The target is a Nudix hydrolase domain-containing protein from Candidatus Falkowbacteria.

Target sequence: MKENLTKVAFVYLQKDNKVLLLQEGGQLALGLWCVPGGHVDEGESFEQAAIRETVEESGYQVSLEKIIYQSLISNTEYKGGPRDTKEVELVIFKGVIIGGELKIDDQALDLKWFTKEEATKLPLRWGLLKNLILNN

Starting nanobody, numbered sequentially rather than by an antibody scheme: QVQLVESGGGLVQAGGSLRLSCAASGFTGDIDLLAWYRQAPGKEREWVAAIPVRPDRIKYADSVKGRFTISRDNAKNTVYLQMNSLKPEDTAVYYCYVVEDEDYWGQGTQVTVSA

Backbone model:
Amino acid sequence: MKENLTKVAFVYLQKDNKVLLLQEGGQLALGLWCVPGGHVDEGESFEQAAIRETVEESGYQVSLEKIIYQSLISNTEYKGGPRDTKEVELVIFKGVIIGGELKIDDQALDLKWFTKEEATKLPLRWGLLKNLILNN
Amino acid sequence: QVQLVESGGGLVQAGGSLRLSCAASGFTGDIDLLAWYRQAPGKEREWVAAIPVRPDRIKYADSVKGRFTISRDNAKNTVYLQMNSLKPEDTAVYYCYVVEDEDYWGQGTQVTVSA
Repeated sequence: MKENLTKVAFVYLQKDNKVLLLQEGGQLALGLWCVPGGHVDEGESFEQAAIRETVEESGYQVSLEKIIYQSLISNTEYKGGPRDTKEVELVIFKGVIIGGELKIDDQALDLKWFTKEEATKLPLRWGLLKNLILNN
Repeated sequence: QVQLVESGGGLVQAGGSLRLSCAASGFTGDIDLLAWYRQAPGKEREWVAAIPVRPDRIKYADSVKGRFTISRDNAKNTVYLQMNSLKPEDTAVYYCYVVEDEDYWGQGTQVTVSA
């Protein structure tokens, strides 16, 4: 039986003890804050998608240091997969800015650096983000 | 305690107008986003208009662009949705949606557009 699995890749960026977050403008997560990232395209690795989405959504070119989160989550928890998606393979990398400049994407409502204290009090897209921010 | 109370719904003929209001109270911090969602019978709830903090980022769904206008009155803590040129496909329960430290929903107000 074929399963409807969606693969997604995100990048956690930290600078001067602040975390980069964007405010989602899409139908499923409107107004909630998340790290940059998105769906892995056909023929693309998780790493390639993470780098591409981060440039598209934040303007920053990044290199990836390591995976800091990897799990299967429900599409309900993910808040962004196709309607028939049952599970989402979510990978979050810790990244390093190697170029570019802060530039908000047309789809996002806002893009900001937050202290960790500020970030953990935001309405975050996923519950796992609070622990990820606190532990990194 | 946060409360969101919608009003202004009703029955209107196609081509007509309605103005929805959402009175918000009980917020203790800064509001990140004010929005209107709608849910038509048998369909998923969808947003139609949103006012984030950044004024250049007011957004409308394509289906309502040019016909609906979202606005706010900060002195009254009220958000409005002006709906013009209404179509039968605009028939739905309309919900006020507010994001502060978490997201909050109103109880909904029915809009019915007759052919």

All structures and binding outcomes here are computed, not measured.

## Variant 1: positions 57, 99 and 102

Changing binder arginine 57 to serine, valine 99 to tyrosine and glutamate 102 to proline counts as a heavy loss for predicted binding. In the starting design, Arg57 hydrogen-bonds to the backbone of target Asp105, Asp106 and Ala108, Val99 rests against target Gly31 and Pro123, and Glu102 only grazes that proline. Tyrosine may be too bulky for the valine's place, but the variant has no reliable pose to confirm this. The starting design remains the template, the base for further substitutions.

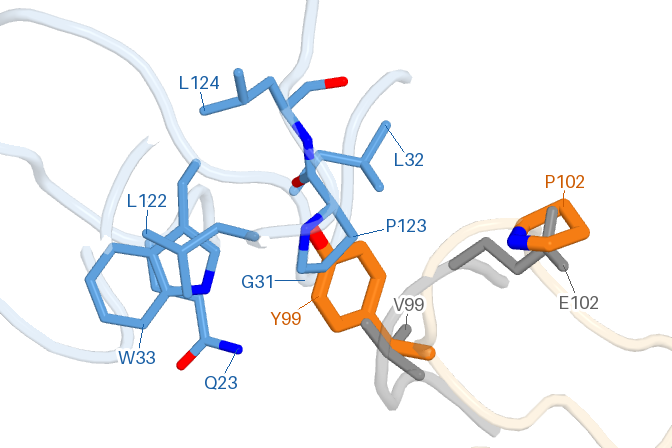
Valine 99 to tyrosine and glutamate 102 to proline on the template's pose, with old side chains gray, new ones orange, and target residues, including Gly31 and Pro123, blue. Here and below, any dashes link polar atoms that lie close in one sampled model; some don't hold up in repeat predictions, and the text doesn't count them.

## Variant 2: positions 54 and 100

If arginine 54 to phenylalanine and glutamate 100 to aspartate are introduced, binding is predicted to weaken sharply. Arg54 in CDR2 forms a salt bridge with target Asp110, while Glu100 in CDR3 hardly reaches target Pro123. Losing the long, positive arginine seems the likelier cause, although the substitutions are not separated and the variant's placement is uncertain.

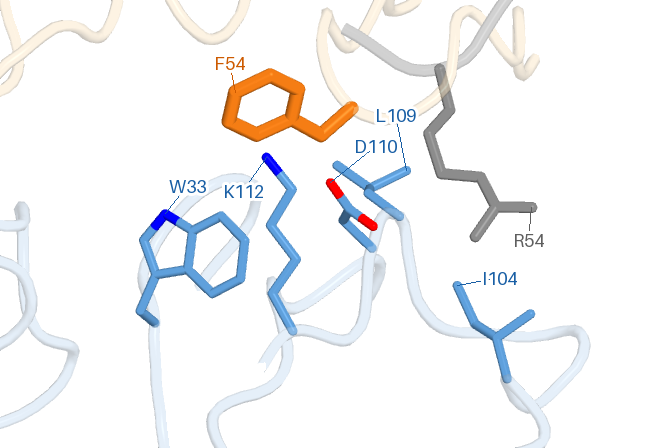
Arginine 54 to phenylalanine on the template's pose, near target Trp33, Asp110 and Lys112.

## Variant 3: positions 54 and 99

Once arginine 54 becomes leucine and valine 99 becomes histidine, the modelled binder holds the target far more loosely. Leucine cannot pair with the charge of target Asp110, and histidine brings a larger, polar ring to target Gly31 and Pro123. Either could be responsible, and no dependable pose emerges.

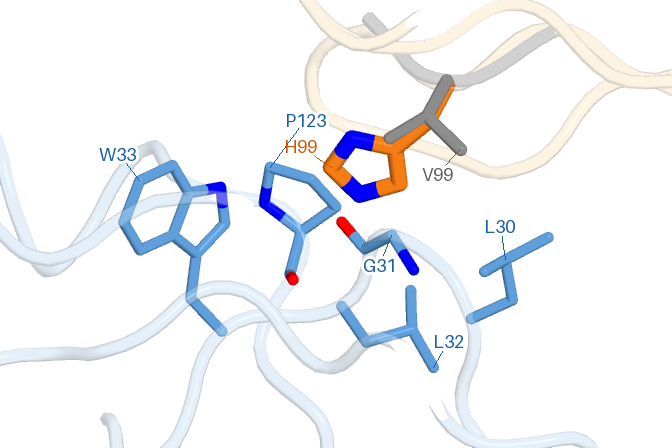
Valine 99 to histidine on the template's pose, beside target Gly31 and Pro123.

## Variant 4: positions 33 and 57

Due to leucine 33 to glutamine and arginine 57 to methionine, the predicted interaction is severely undermined. Leu33 in CDR1 lies against target Leu30 and Leu109, a greasy patch that probably suits a polar amide poorly. Methionine also lacks the arginine's hydrogen-bond donors. Without a trustworthy pose, neither effect can be singled out.

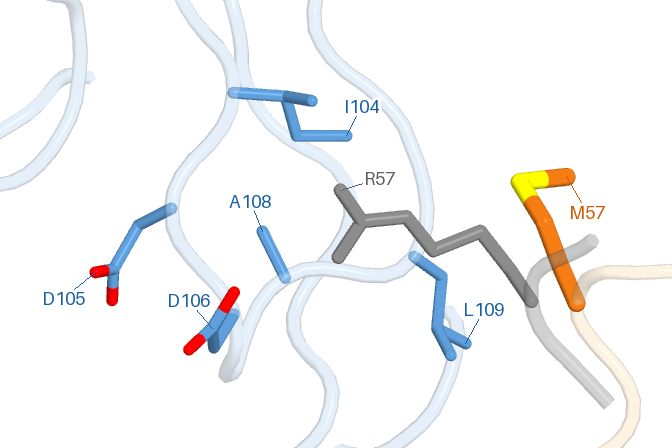
Arginine 57 to methionine on the template's pose, near target Ile104, Asp105 and Asp106.

## Variant 5: positions 33, 50 and 97

Combining leucine 33 to aspartate, alanine 50 to serine and tyrosine 97 to threonine is predicted to strongly disfavor complex formation. All three original residues meet target Leu30: Leu33 packs against it, Ala50 brushes it and Tyr97 hydrogen-bonds to its backbone. The variant cannot be placed reliably, but aspartate would put charge against a hydrocarbon surface, and threonine is probably too short to keep the bond.

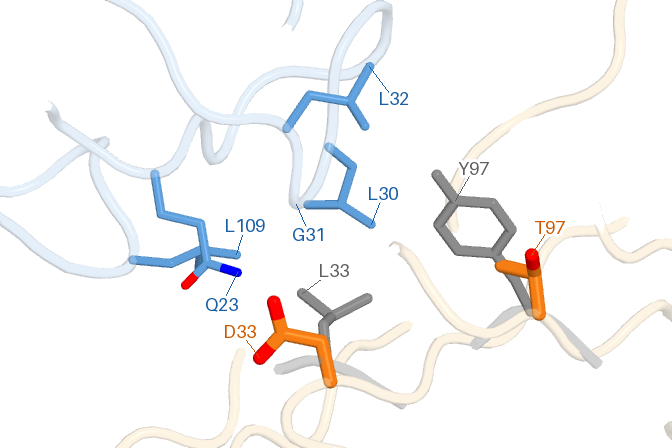
Leucine 33 to aspartate and tyrosine 97 to threonine on the template's pose, around target Leu30 and Leu109.

## Variant 6: positions 35 and 102

Alanine 35 to proline with glutamate 102 to glutamine rates as a major setback for predicted binding. Ala35 and Glu102 only skim target Leu30 and Pro123, respectively, and the variant has no convincing pose, so contacts explain little. Proline might distort the binder's strand at the end of CDR1.

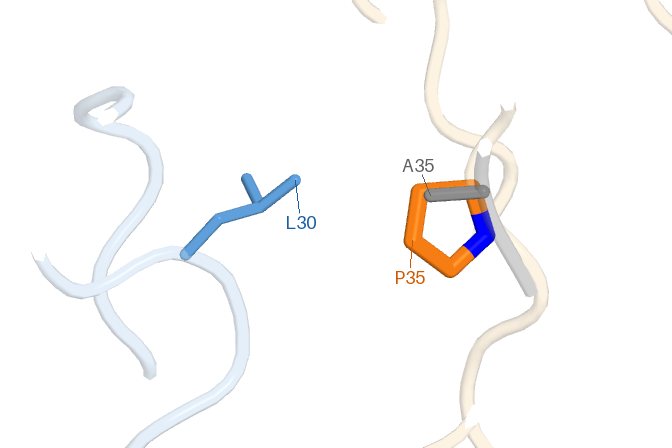
Alanine 35 to proline, next to target Leu30.

## Variant 7: position 55

If proline 55 is changed to serine, binding is expected to improve. Pro55 in CDR2 has no lasting contact, whereas serine hydrogen-bonds to the backbone of target Leu109 and packs against Asp110. Binder Arg54 trades its Asp110 salt bridge for packing against target Trp33, and binder Asp32 gains contacts with target Gln23 and Pro123. A small hydrogen-bond donor apparently suits this target strand better than a rigid ring. This variant becomes the template.

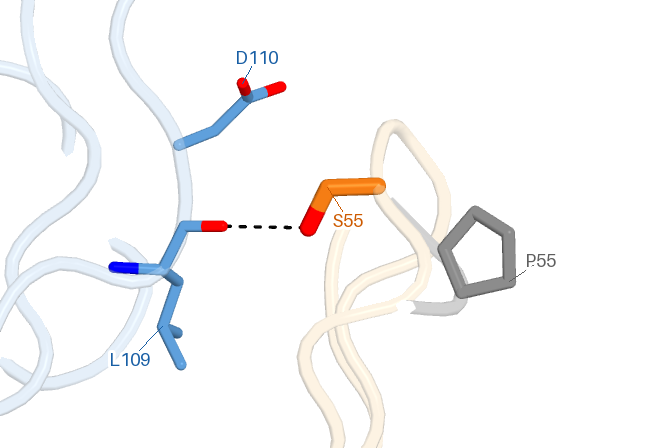
Proline 55 to serine beside target Leu109 and Asp110, with the old binder laid onto the new pose.

## Variant 8: positions 54 and 57

Once arginine 54 to lysine and arginine 57 to serine are in place, the binder is predicted to bind much more loosely. Lys54 keeps the charge but leaves target Trp33 and scarcely reaches Lys112 and Leu122. Ser57 loses the arginine's contacts, and binder Ser55 and Lys59 lose their bonds to the target backbone. CDR2 seems to loosen as a whole, and the template is unchanged.

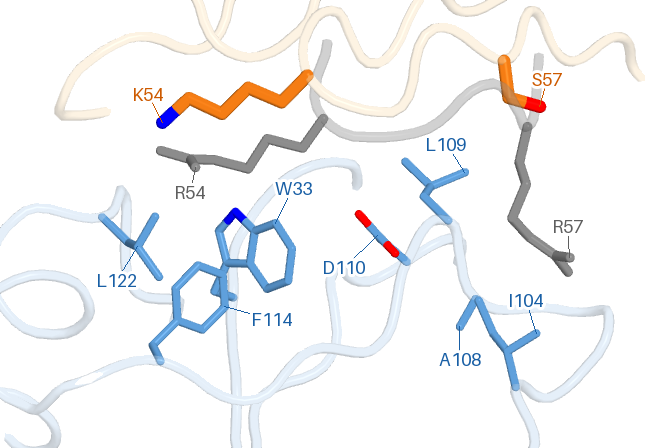
Arginine 57 to serine and arginine 54 to lysine, near target Trp33, Ile104 and Leu109.

## Variant 9: positions 54 and 57

Arginine 54 to aspartate with arginine 57 to phenylalanine is computed to greatly disfavor complex formation. The pair removes the side chains that lean on target Trp33 and bond to the backbone around target Asp106. No reliable pose results, though Asp54 might be repelled by target Asp110.

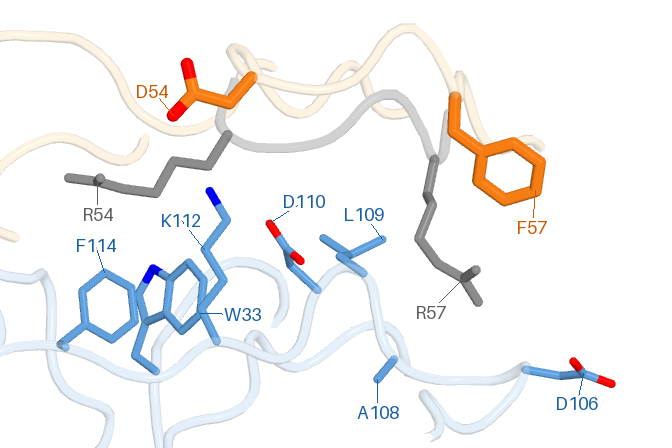
Arginine 57 to phenylalanine and arginine 54 to aspartate, near target Trp33, Asp106 and Asp110.

## Variant 10: positions 32 and 57

Due to aspartate 32 to asparagine and arginine 57 to valine, the modelled interaction is reinforced. Asn32 in CDR1 gives up side-chain bonds to target Gln23 and Trp33, but reaches Gln23 through its own backbone and stays against Pro123. Val57 makes no stable contact, while binder Tyr97 and Val99 gain packing against target Leu30 and Gly31, respectively. A better-seated CDR3 may outweigh the lost bonds. Both substitutions enter the template.

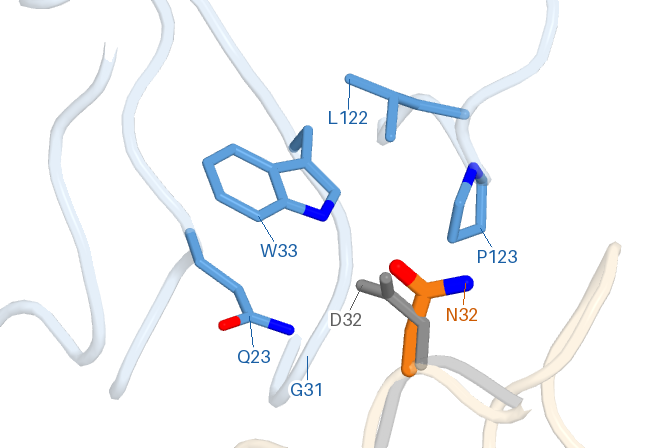
Aspartate 32 to asparagine, among target Gln23, Trp33 and Pro123.

## Variant 11: position 57

Reverting valine 57 to arginine is predicted to disfavor complex formation. Arginine again packs against target Ile104 and Leu109 and bonds to the backbone of Asp105 and Ala108. However, binder Tyr97 loses its bond to target Leu30, and binder Val99 leaves target Gly31. This suggests that, in this template, the arginine's contacts come at the expense of more useful ones in CDR3. Val57 stays.

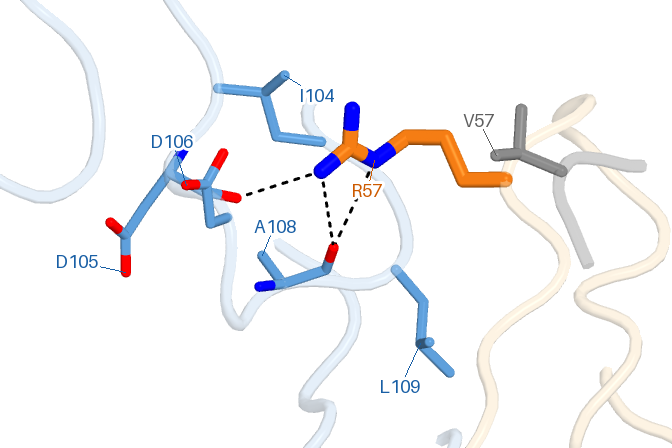
Valine 57 to arginine, facing target Ile104, Asp105, Ala108 and Leu109.

## Variant 12: positions 50, 99 and 101

Alanine 50 to isoleucine, valine 99 to histidine and aspartate 101 to tryptophan together amount to a large loss in predicted binding. Ala50 lightly touches target Leu30, Val99 fits against target Gly31 and Pro123, and Asp101 grazes that proline. Every replacement is bigger, so crowding is plausible, but the new contacts cannot be modelled reliably.

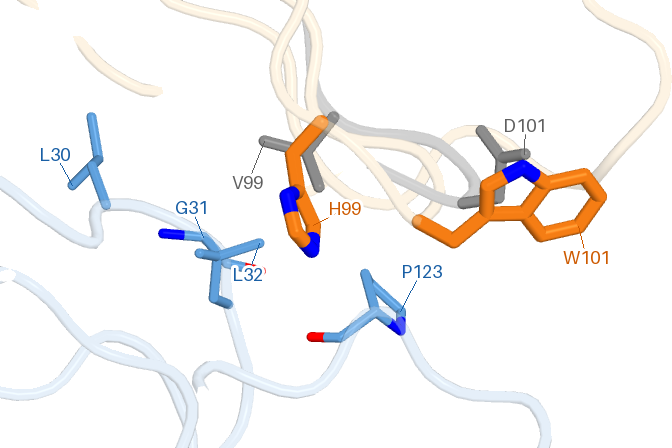
Valine 99 to histidine and aspartate 101 to tryptophan on the template's pose, near target Gly31 and Pro123.

## Variant 13: positions 52 and 99

If proline 52 to isoleucine and valine 99 to histidine are introduced, predicted binding falls steeply. Pro52 sits against target Leu109 and may help shape CDR2. Like every other variant with an aromatic ring at binder position 99, this one finds no secure pose. That hints at little room beside target Gly31 and Pro123, although position 99 is never changed alone.

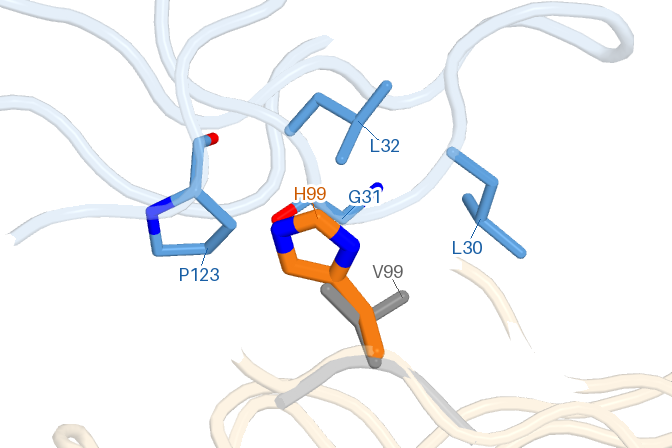
Valine 99 to histidine on the template's pose, by target Leu30, Gly31 and Pro123.

## Variant 14: positions 30, 32 and 103

Once aspartate 30 to proline, asparagine 32 to glutamine and aspartate 103 to proline are made, the binder is predicted to bind more tightly. The longer Gln32 keeps the asparagine's contacts and adds a hydrogen bond to target Trp33. Pro103 in CDR3 gains nonpolar packing against target Leu32, while position 30 has no persistent contact before or after. These gains may offset binder Ser55 leaving target Asp110 and binder Arg54 nearing the like charge of target Lys112. All three substitutions carry forward.

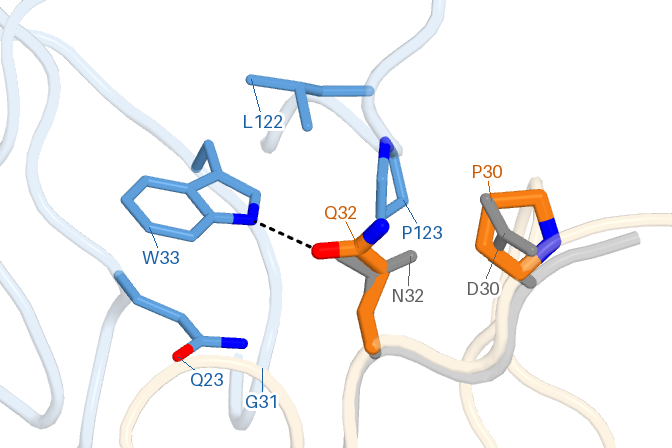
Asparagine 32 to glutamine and aspartate 30 to proline, with target Gln23, Trp33 and Pro123.

## Variant 15: positions 32 and 100

Due to glutamine 32 to histidine and glutamate 100 to leucine, the computed interaction is strengthened. His32 remains against target Pro123 but drops the bonds to Gln23 and Trp33. Leu100, like the glutamate, only brushes Pro123, and binder Ser55 returns to target Asp110. The contacts do not clearly explain the gain, though shedding a charge near the nonpolar proline may help. Both substitutions are kept.

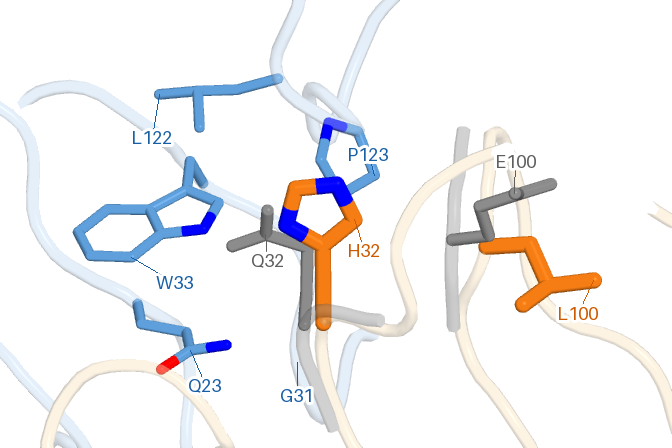
Glutamine 32 to histidine and glutamate 100 to leucine, near target Gln23, Trp33 and Pro123.

## Final design

Variant 15 is the best overall, with a confidently modelled interface and far better predicted binding than the starting design.

Final sequence: QVQLVESGGGLVQAGGSLRLSCAASGFTGPIHLLAWYRQAPGKEREWVAAIPVRSDVIKYADSVKGRFTISRDNAKNTVYLQMNSLKPEDTAVYYCYVVLDEPYWGQGTQVTVSA

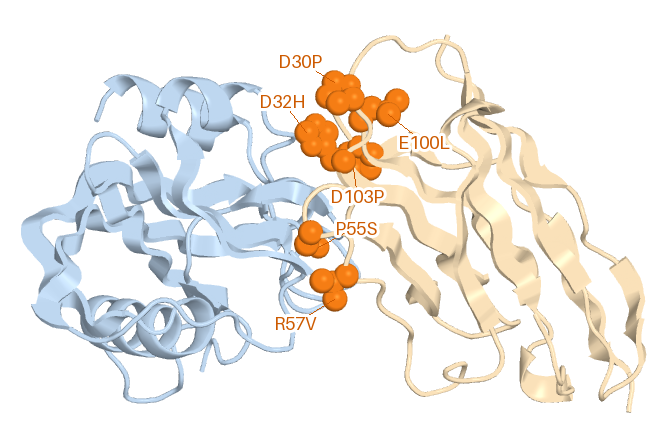
The final complex, with the target pale blue, the binder pale orange and side chains that differ from the start as orange spheres.

## What the target wants

The predictions favor nonpolar and aromatic cover for target Leu30, supplied by binder Leu33, Tyr37, Trp47 and Tyr97, with the aromatics also hydrogen-bonding to the target backbone. Compact Val99 fits target Gly31 and Pro123, binder Pro103 meets target Leu32, and binder Pro52 and Lys59 cover target Leu109. In the final model, binder Glu44 and Arg54 form salt bridges with target Arg83 and Asp110, respectively.

Single substitutions support serine over proline at binder position 55 and valine over arginine at 57. Combined substitutions suggest an uncharged residue at 32 that stays against target Pro123. The predictions discourage replacing Arg54, polar residues at 33, bulky rings at 99 and proline at 35, though each appears only alongside other changes.